The target was a DUF669 domain-containing protein, with this sequence: MRQYSDVKAAPNKAREIIPAGGYVAKVNAAVVETTDYGDRLIIYFDVIEGDYRGFFQKDYSEQNREDKKWRGIYRMYLPKDDGSEKDSWSKRTLGNVIWSFEASNNGYHWDWNESVLKDKLIGVLFRNKEWEYNGQTGWTTECCAVTDIESIRANKYRTPKDKPLSNKTPAGLTDLSNEDDKDLPWVMN

The starting binder was a nanobody, numbered sequentially along its chain: QVQLQESGGGLVQAGGSLRLSCAASGRSFSGLSMGWFRQAPGKEREFVTAINPFDDSTNYADSVKGRFTISRDNAKNTAYLQMNSLKPEDTAVYYCAGRRGGYLTSPEYYDYWGQGTQVTVSS

Predicted structure:
Amino acid sequence: MRQYSDVKAAPNKAREIIPAGGYVAKVNAAVVETTDYGDRLIIYFDVIEGDYRGFFQKDYSEQNREDKKWRGIYRMYLPKDDGSEKDSWSKRTLGNVIWSFEASNNGYHWDWNESVLKDKLIGVLFRNKEWEYNGQTGWTTECCAVTDIESIRANKYRTPKDKPLSNKTPAGLTDLSNEDDKDLPWVMN
Amino acid sequence: QVQLQESGGGLVQAGGSLRLSCAASGRSFSGLSMGWFRQAPGKEREFVTAINPFDDSTNYADSVKGRFTISRDNAKNTAYLQMNSLKPEDTAVYYCAGRRGGYLTSPEYYDYWGQGTQVTVSS
Repeated sequence: MRQYSDVKAAPNKAREIIPAGGYVAKVNAAVVETTDYGDRLIIYFDVIEGDYRGFFQKDYSEQNREDKKWRGIYRMYLPKDDGSEKDSWSKRTLGNVIWSFEASNNGYHWDWNESVLKDKLIGVLFRNKEWEYNGQTGWTTECCAVTDIESIRANKYRTPKDKPLSNKTPAGLTDLSNEDDKDLPWVMN
Repeated sequence: QVQLQESGGGLVQAGGSLRLSCAASGRSFSGLSMGWFRQAPGKEREFVTAINPFDDSTNYADSVKGRFTISRDNAKNTAYLQMNSLKPEDTAVYYCAGRRGGYLTSPEYYDYWGQGTQVTVSS
């Protein structure tokens, strides 16, 4: 074995996980992405209040990979407007996103332009989610819903229900929870 | 799709300054990493700088650190490259590039490209 003089012995560092619950966040970017499964709204955010303020910037800066991933993220598929059962559910979800932004940002009215969401406030709700990778299992958290910031500040929200591996994605919905994390083990930065 | 157009290239004396602009058309500029690459005659396209959409963190090639500054204006869908203390070895065609997500330093990871603008630094 040749010598790798630039390599130092170091233990693997476990990734810190934000607890399940509600947080006041600020939007860093919002995009609409076209995929093979439909268009999706993606909201990137960081926490701005409480003990986890700046959590996702710290998480991003500490990643030891070249292609770093921003993990303060909420995704939803946009309605296809095709009259399907999935369409009705996705329209209700979008209605909640719209309400959450309008209720959180005085004077803002939703204008169908996701680019104006930068710097807007939103309440973000994290759930515990069970994962499996290379035969190992464990728990992490993910943002699965949004709400208004006043409900977060007043502690008048319910932590979303846990998502164990035994729960199936509801019929007609695509599970987005693992798409950006395929390249990173949950136990490693 | 996103379309990129550079402007602001030209001839400048060594020690001078120049500002390049990259105007984006299309949607979702705010979710893009914006980068600048350059290609001198007979050389491969090389990384100059990039800016991350999530926190505006930046990366600079060693050859331009302290002299060049990347910035962005999401309201105008425009990225900028301020070039100071220019040297003859900065002479190249400068390309604006865009990538969804965090920046990378290799040109193969960028999906959107401008046509390029010539920068010539005379001694």

All structures and outcomes here were computed rather than measured, so every statement about binding is a prediction drawn from a modelled interface.

The first mutation, R99S, was predicted to be a large setback. Arg99, in the binder's CDR3, had formed a salt bridge with Asp67 in a loop of the target, and with serine there the binder could no longer be placed reliably. Serine is short and uncharged, so the likely cost was leaving that aspartate without a positive partner. The starting design remained the incumbent.

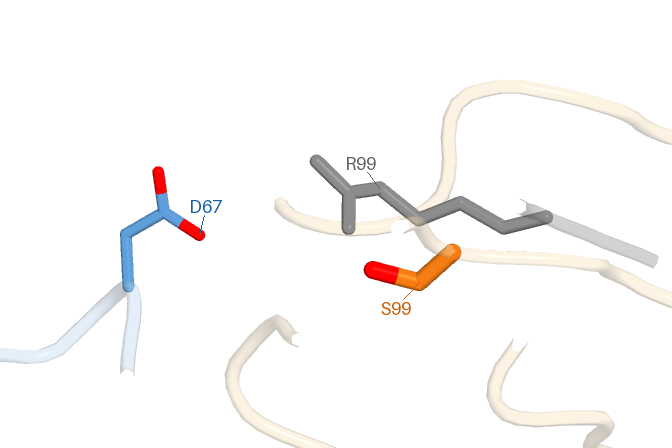
R99S is shown beside target Asp67, with the old side chain in gray, the new one in orange and the target in blue. Dashes in these pictures mark polar contacts in a single prediction; a bond that most other predictions lack is treated as absent in the text.

The P53F+L104R variant, set against the incumbent, was a weaker predicted binder. In CDR2, Pro53 had only grazed target Asn28, whereas Phe53 lay against target Ala29 and Tyr44. In CDR3, Leu104 had rested on target Glu66 and Asp67, and Arg104 formed salt bridges with both. These contacts looked favorable and did not explain the loss. Neither mutation was kept.

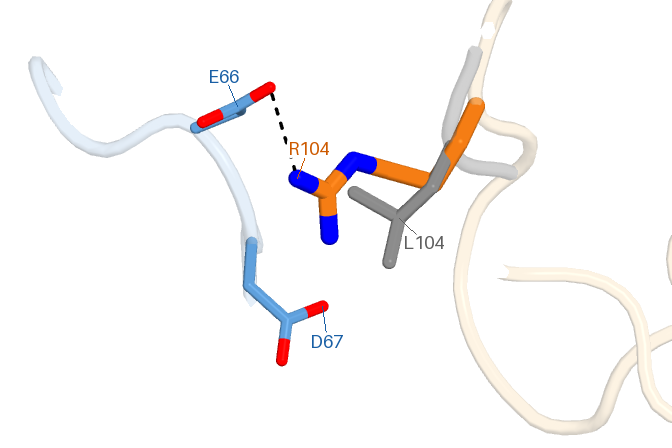
L104R is shown with target Glu66 and Asp67.

Versus the incumbent, D55E was predicted to bind far worse. Asp55 in CDR2 had sat against target Gln57 and hydrogen-bonded to it, but the glutamate variant found no dependable binding mode. The charge was unchanged and the side chain only one methylene longer, which suggested that the exact reach of the carboxylate mattered.

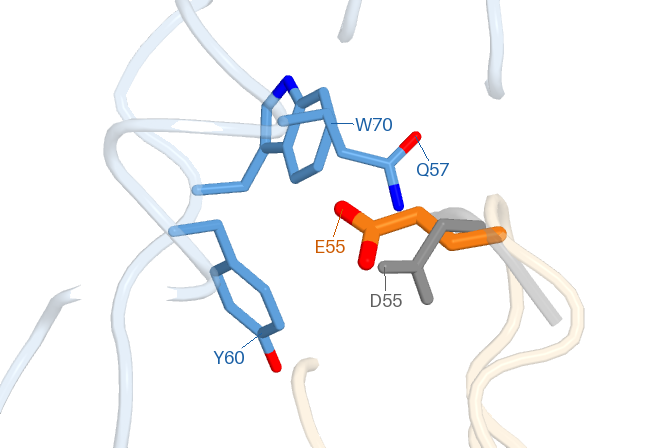
D55E, laid onto the earlier design's pose, is shown with target Gln57, Tyr60 and Trp70.

The R100N mutant was classed as reducing predicted affinity. Arg100 in CDR3 had made only glancing contact with target Glu33, yet with asparagine the binder's position became uncertain. So light a contact explained little, although a short polar residue may have offered less than arginine's long aliphatic stem. Arg100 stayed.

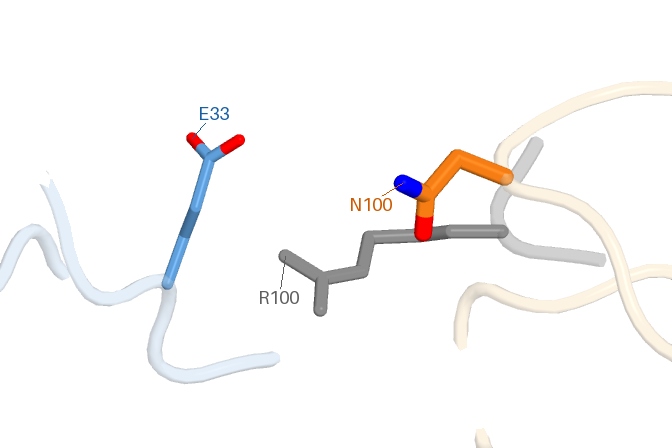
R100N is shown near target Glu33.

For R27K+N52D, the prediction amounted to a large setback. Arg27 in CDR1 had brushed target Val32, and Asn52 in CDR2 had hydrogen-bonded to target Tyr60. The variant gave no trustworthy complex and was dropped. A new negative charge beside an aromatic surface may have been costly to desolvate, but that could not be separated from the effect of the lysine.

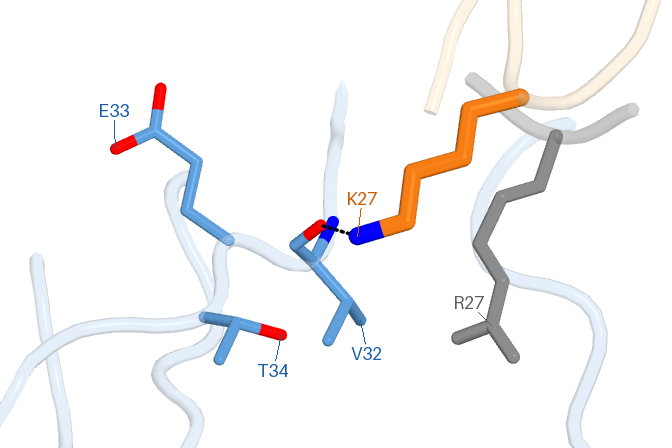
R27K is shown with target Val32, Glu33 and Thr34.

Set against the incumbent, the Y109K variant was a stronger predicted binder and took its place. Neither tyrosine nor lysine at this CDR3 position held a persistent contact with the target, so the contacts did not account for the gain. One possibility was a longer-range attraction between the added positive charge and the target's acidic Glu66 and Asp67.

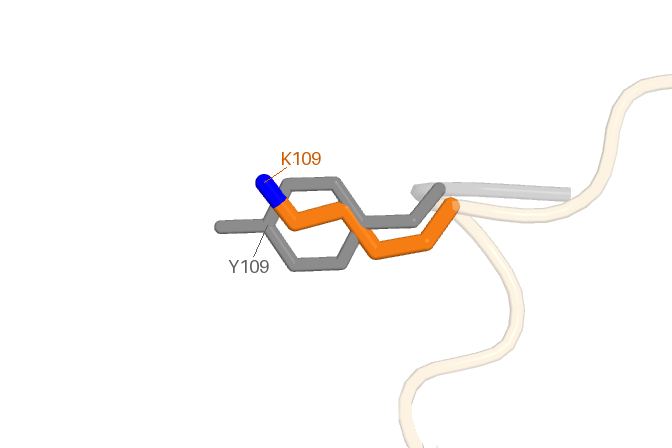
Y109K is shown with no target residue close enough to be drawn.

Versus the incumbent, which now carried Lys109, N52F+Y103L was predicted to bind better. Phe52 traded the asparagine's hydrogen bond to target Tyr60 for packing against both Tyr60 and Trp70. In CDR3, Leu103 lightly touched target Tyr60, where Tyr103 had made no lasting contact. The binder also shifted: its Ser30 met target Lys118, and its Ser28 left target Val31. Binder Phe54 settled against target Asn28 and Ala29, giving up a backbone hydrogen bond to Asn28 and its packing on Tyr60. A phenyl ring plausibly suited the two target aromatics, though neither mutation could be credited alone. Both were carried forward.

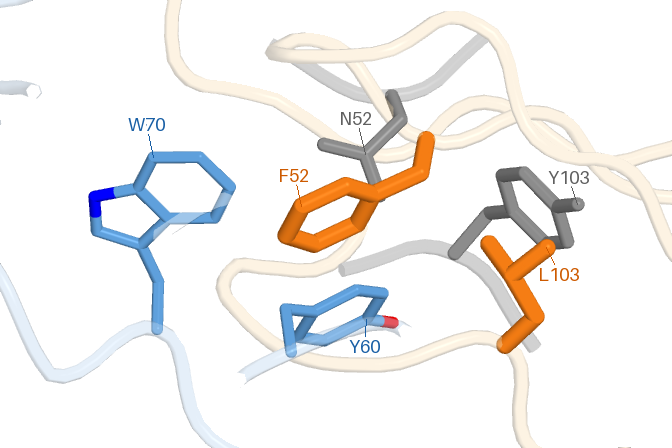
N52F+Y103L is shown with target Tyr60 and Trp70.

The prediction classed R99Y as affinity-reducing. Tyr99 still lay against target Asp67 and hydrogen-bonded to it, but the arginine's salt bridge was gone, as was the contact between binder Ser30 and target Lys118. A neutral donor apparently served this aspartate less well than a positive charge did, and the incumbent stood.

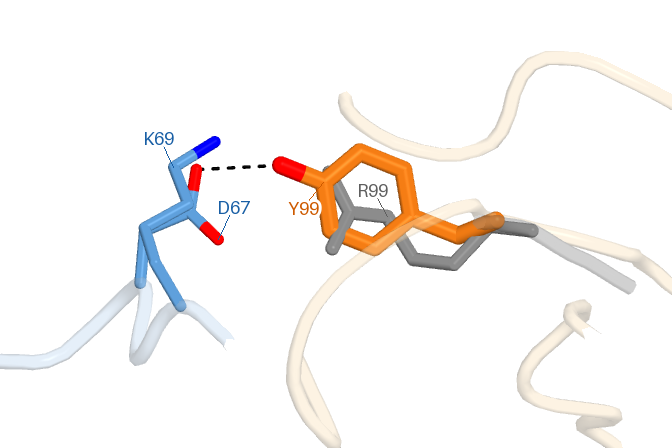
R99Y is shown with target Asp67 and Lys69.

G31M+D55Q came out as a large predicted setback. Gly31 in CDR1 had scarcely reached target Ala29, while Asp55 had held its hydrogen bond and packing with target Gln57. With both replaced, no convincing pose emerged. Methionine may have crowded the interface, or glutamine may have been too long at position 55, as glutamate had seemed to be. The pair was discarded.

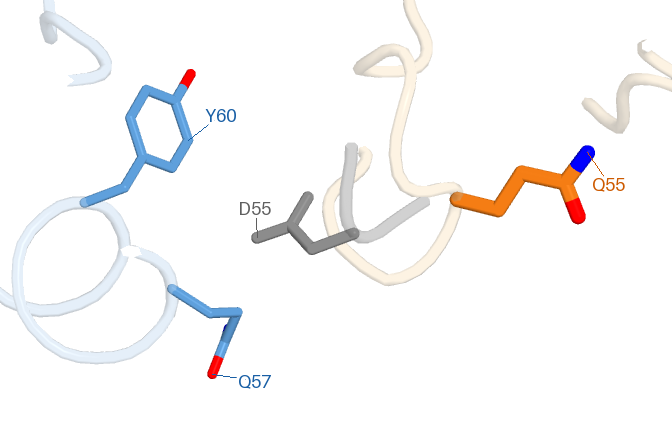
D55Q, laid onto the earlier design's pose, is shown with target Gln57 and Tyr60.

The F52S+L104I variant, compared with the incumbent, was a weaker predicted binder. Ile104 rested on target Glu66 and Asp67 much as leucine had, but Ser52 merely skimmed target Tyr60, where phenylalanine had covered Tyr60 and Trp70. Binder Ser28 regained target Val31 and hydrogen-bonded to target Glu114 and the Val32 backbone. Meanwhile binder Ser30 lost target Lys118, and binder Phe54 lost target Asn28 and Ala29. The missing aromatic packing seemed the likelier cause, although it was not tested alone, and neither mutation was kept.

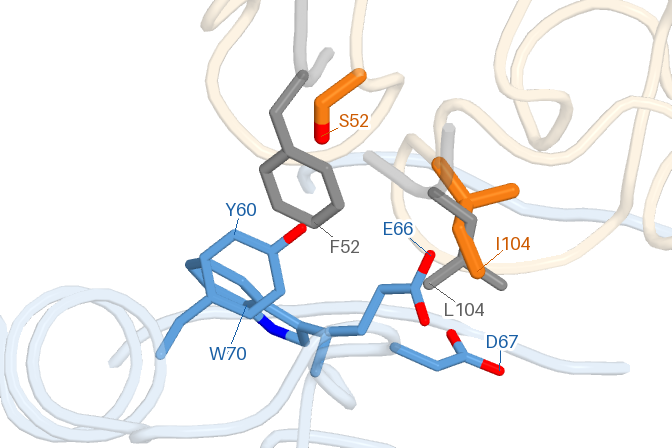
F52S+L104I is shown with target Tyr60, Glu66, Asp67 and Trp70.

Relative to the incumbent, R27Y+D55S was expected to bind far worse. By this stage binder Arg27 had a hydrogen bond to target Asn113 and a salt bridge with Glu114, and binder Asp55 still engaged target Gln57. The variant could not be positioned with any certainty. It had probably lost polar anchors in two CDRs at once, with the share of each unknown.

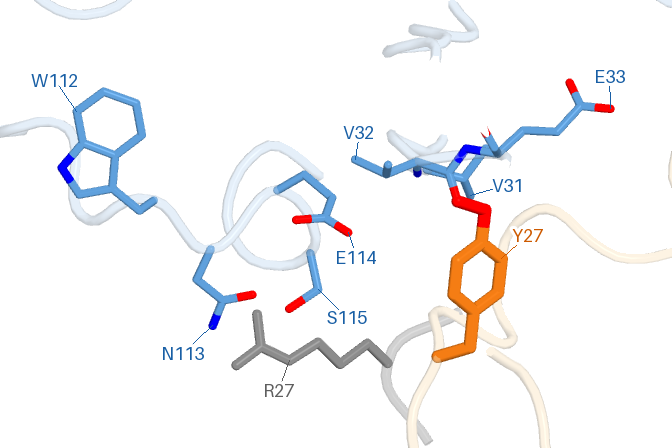
R27Y is shown with target Val31 to Glu33 and Trp112 to Ser115.

The F52Y mutant was classed as sharply reducing predicted affinity. Binder Phe52 had nestled against target Tyr60 and Trp70, and one added hydroxyl left the complex without a reliable pose. Since the smaller asparagine and serine had both allowed a pose, polarity alone seemed an unlikely reason. More probably there was no room at the tip of the ring. Phe52 stayed.

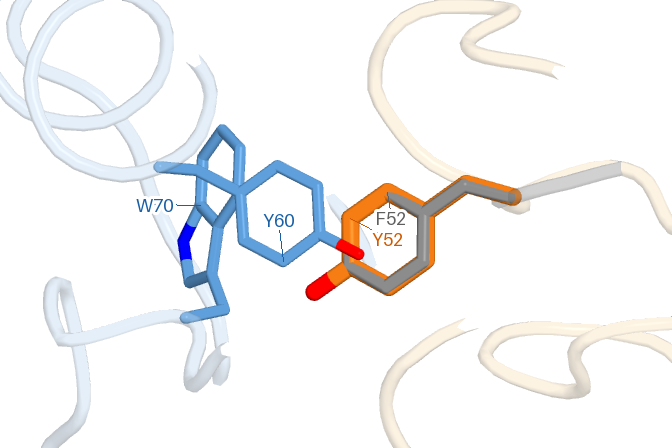
F52Y, laid onto the earlier design's pose, is shown with target Tyr60 and Trp70.

In sum, R99E was a large setback in the prediction. It replaced the binder arginine that bridged to target Asp67 with an acid, and no credible complex resulted. Repulsion between the two carboxylates was the natural reading, consistent with this target loop preferring a positive charge somewhere nearby.

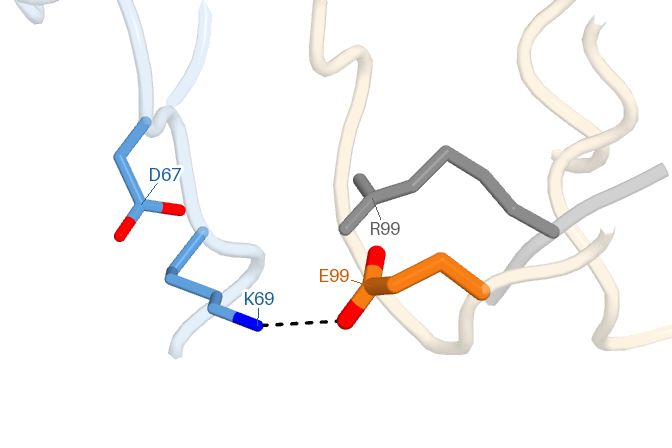
R99E is shown with target Asp67 and Lys69.

The F54Q variant, set against the same incumbent, was a far weaker predicted binder. Phe54 in CDR2 had spanned target Asn28, Ala29, Tyr44 and Trp70, and with glutamine the binder had no well-defined placement. A flexible, polar amide presumably could not replace a broad nonpolar ring on this largely hydrophobic patch, and Phe54 was retained.

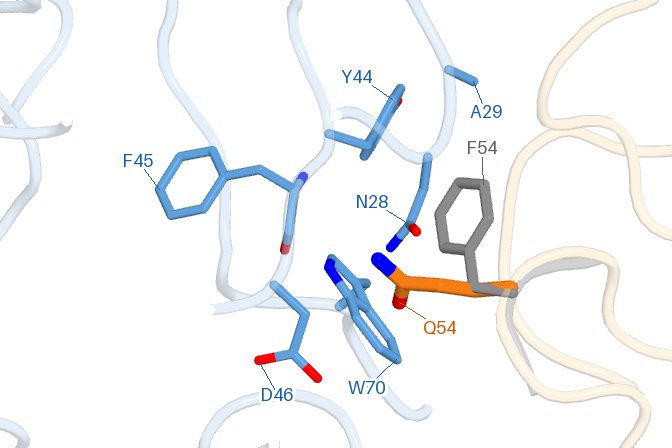
F54Q is shown with target Asn28, Ala29, Tyr44, Phe45, Asp46 and Trp70.

Versus the incumbent, R99S+L104K was predicted to bind better, and both mutations were adopted. Ser99 gave up the salt bridge to target Asp67 and made no stable contact, while Lys104 lay against Asp67, where leucine had touched both Glu66 and Asp67. The pose shifted, and more of CDR3 engaged. Binder Arg100 came against target Val31, binder Gly101 made a main-chain hydrogen bond with the backbone of target Trp70, and the backbone of binder Leu103 hydrogen-bonded to target Tyr60.

R99S alone had been very damaging in the starting design, so its effect evidently depended on context. Here Lys104, perhaps helped by Lys109, may have supplied the positive charge near the target's aspartate, leaving the small serine free to let CDR3 resettle.

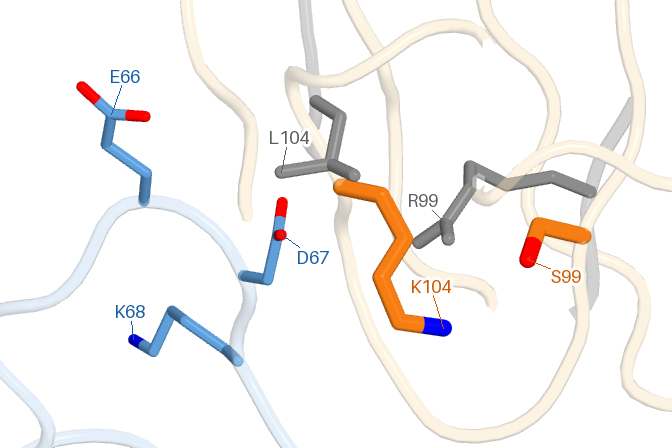
R99S+L104K is shown with target Glu66, Asp67 and Lys68.

The prediction classed K104R+K109S as strongly affinity-reducing. Binder Lys104 had rested on target Asp67, with binder Lys109 just reaching the same residue, and the variant lacked a dependable pose. Serine removed a positive charge near the acidic loop, while arginine kept one in a bulkier form. Either could have been responsible, and both lysines stayed.

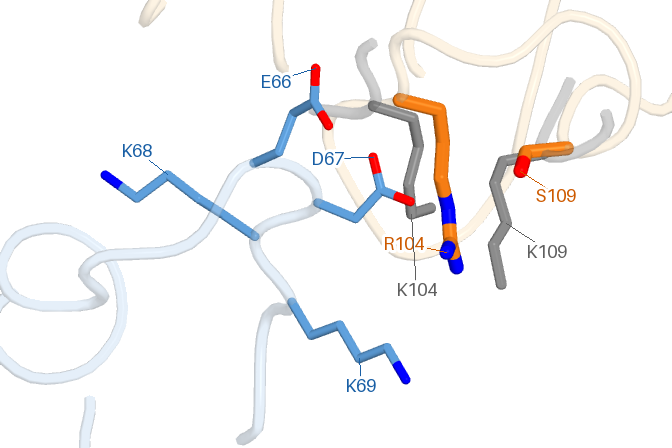
K104R+K109S is shown with target Glu66, Asp67, Lys68 and Lys69.

R100V+G102Y amounted to a large predicted setback. In CDR3, Arg100 had leaned on target Val31, and Gly102 had grazed target Tyr60 and Lys68. No reliable complex was found for the pair, and it was dropped. Tyrosine may have overfilled a turn that needed glycine, or the branched valine may have strained the loop, but the two effects were not separated.

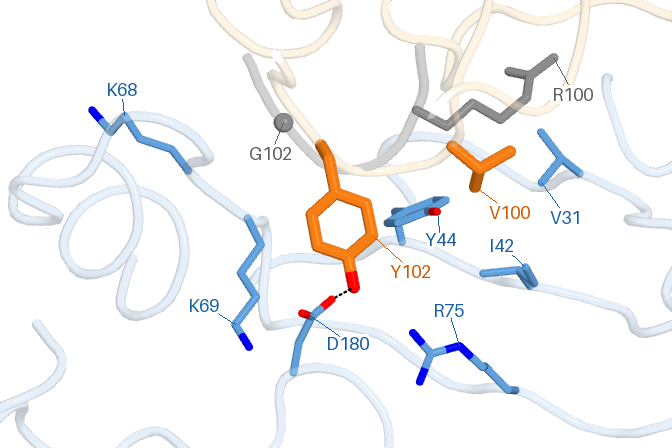
R100V+G102Y is shown with target residues including Val31, Ile42, Tyr44, Lys68 and Lys69.

The R100L variant, set against the incumbent, was a stronger predicted binder and replaced it. Leu100 packed against target Val31 as arginine had, while binder Arg27 gained a hydrogen bond to the backbone of target Trp112 and packing against Asn113. Leucine plausibly gave the valine a nonpolar partner without a charged group to accommodate, which would also fit the earlier loss with asparagine.

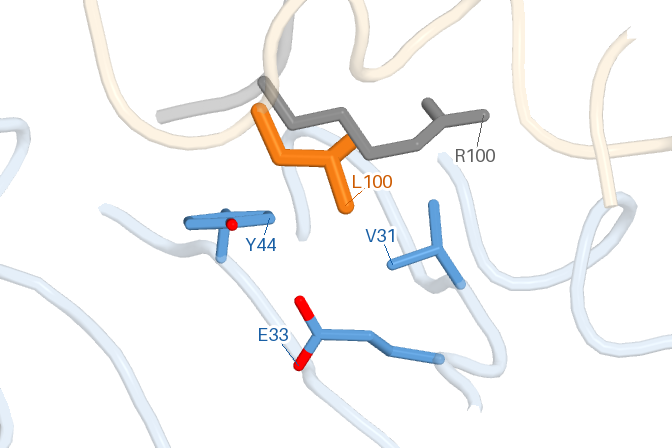
R100L is shown with target Val31, Glu33 and Tyr44.

The best design overall carried N52F+R99S+R100L+Y103L+L104K+Y109K. Its interface was modelled with confidence, and it was predicted to bind far better than the starting nanobody. Its sequence was: QVQLQESGGGLVQAGGSLRLSCAASGRSFSGLSMGWFRQAPGKEREFVTAIFPFDDSTNYADSVKGRFTISRDNAKNTAYLQMNSLKPEDTAVYYCAGSLGGLKTSPEKYDYWGQGTQVTVSS

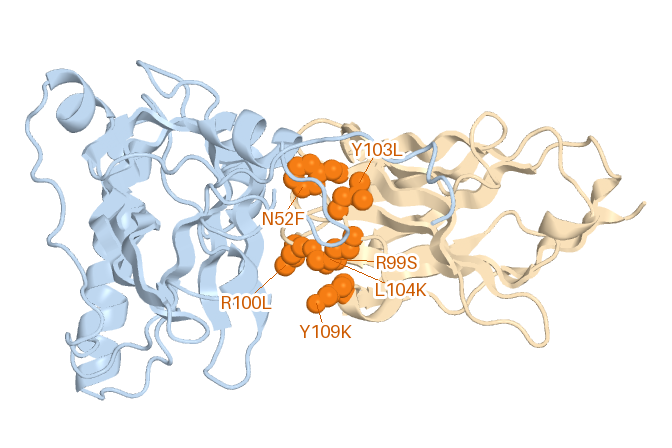
The whole final complex is shown with the target in pale blue, the binder in pale orange and the side chains that differ from the start as orange spheres.

Taken together, the predictions favored a nonpolar core with well-placed polar contacts around it. In CDR2 that meant Phe52 against target Tyr60 and Trp70, Phe54 across target Asn28, Ala29, Tyr44 and Trp70, and the short acid Asp55 hydrogen-bonded to target Gln57. Target Val31 was met by the binder's aliphatic Leu100 and small Ser28, and binder Arg27 supplied a long cation for target Glu114.

At the target's acidic loop, the predictions favored positive charge, though it did not have to come from position 99. In the best design, binder Lys104 and Lys109 both formed salt bridges with target Asp67, and serine sufficed at 99. The shape of CDR3 appeared to matter too, since the backbones of its Gly101, Leu103 and Thr105 hydrogen-bonded to those of target Trp70, Lys68 and Glu66, respectively.

The single mutations argued against tyrosine at binder position 52, a polar amide at 54 or 100, a longer acid at 55, and an acid at 99. Bulky replacements for binder Gly31 or Gly102, and arginine at 104, were also suspect, but each was seen only alongside another mutation.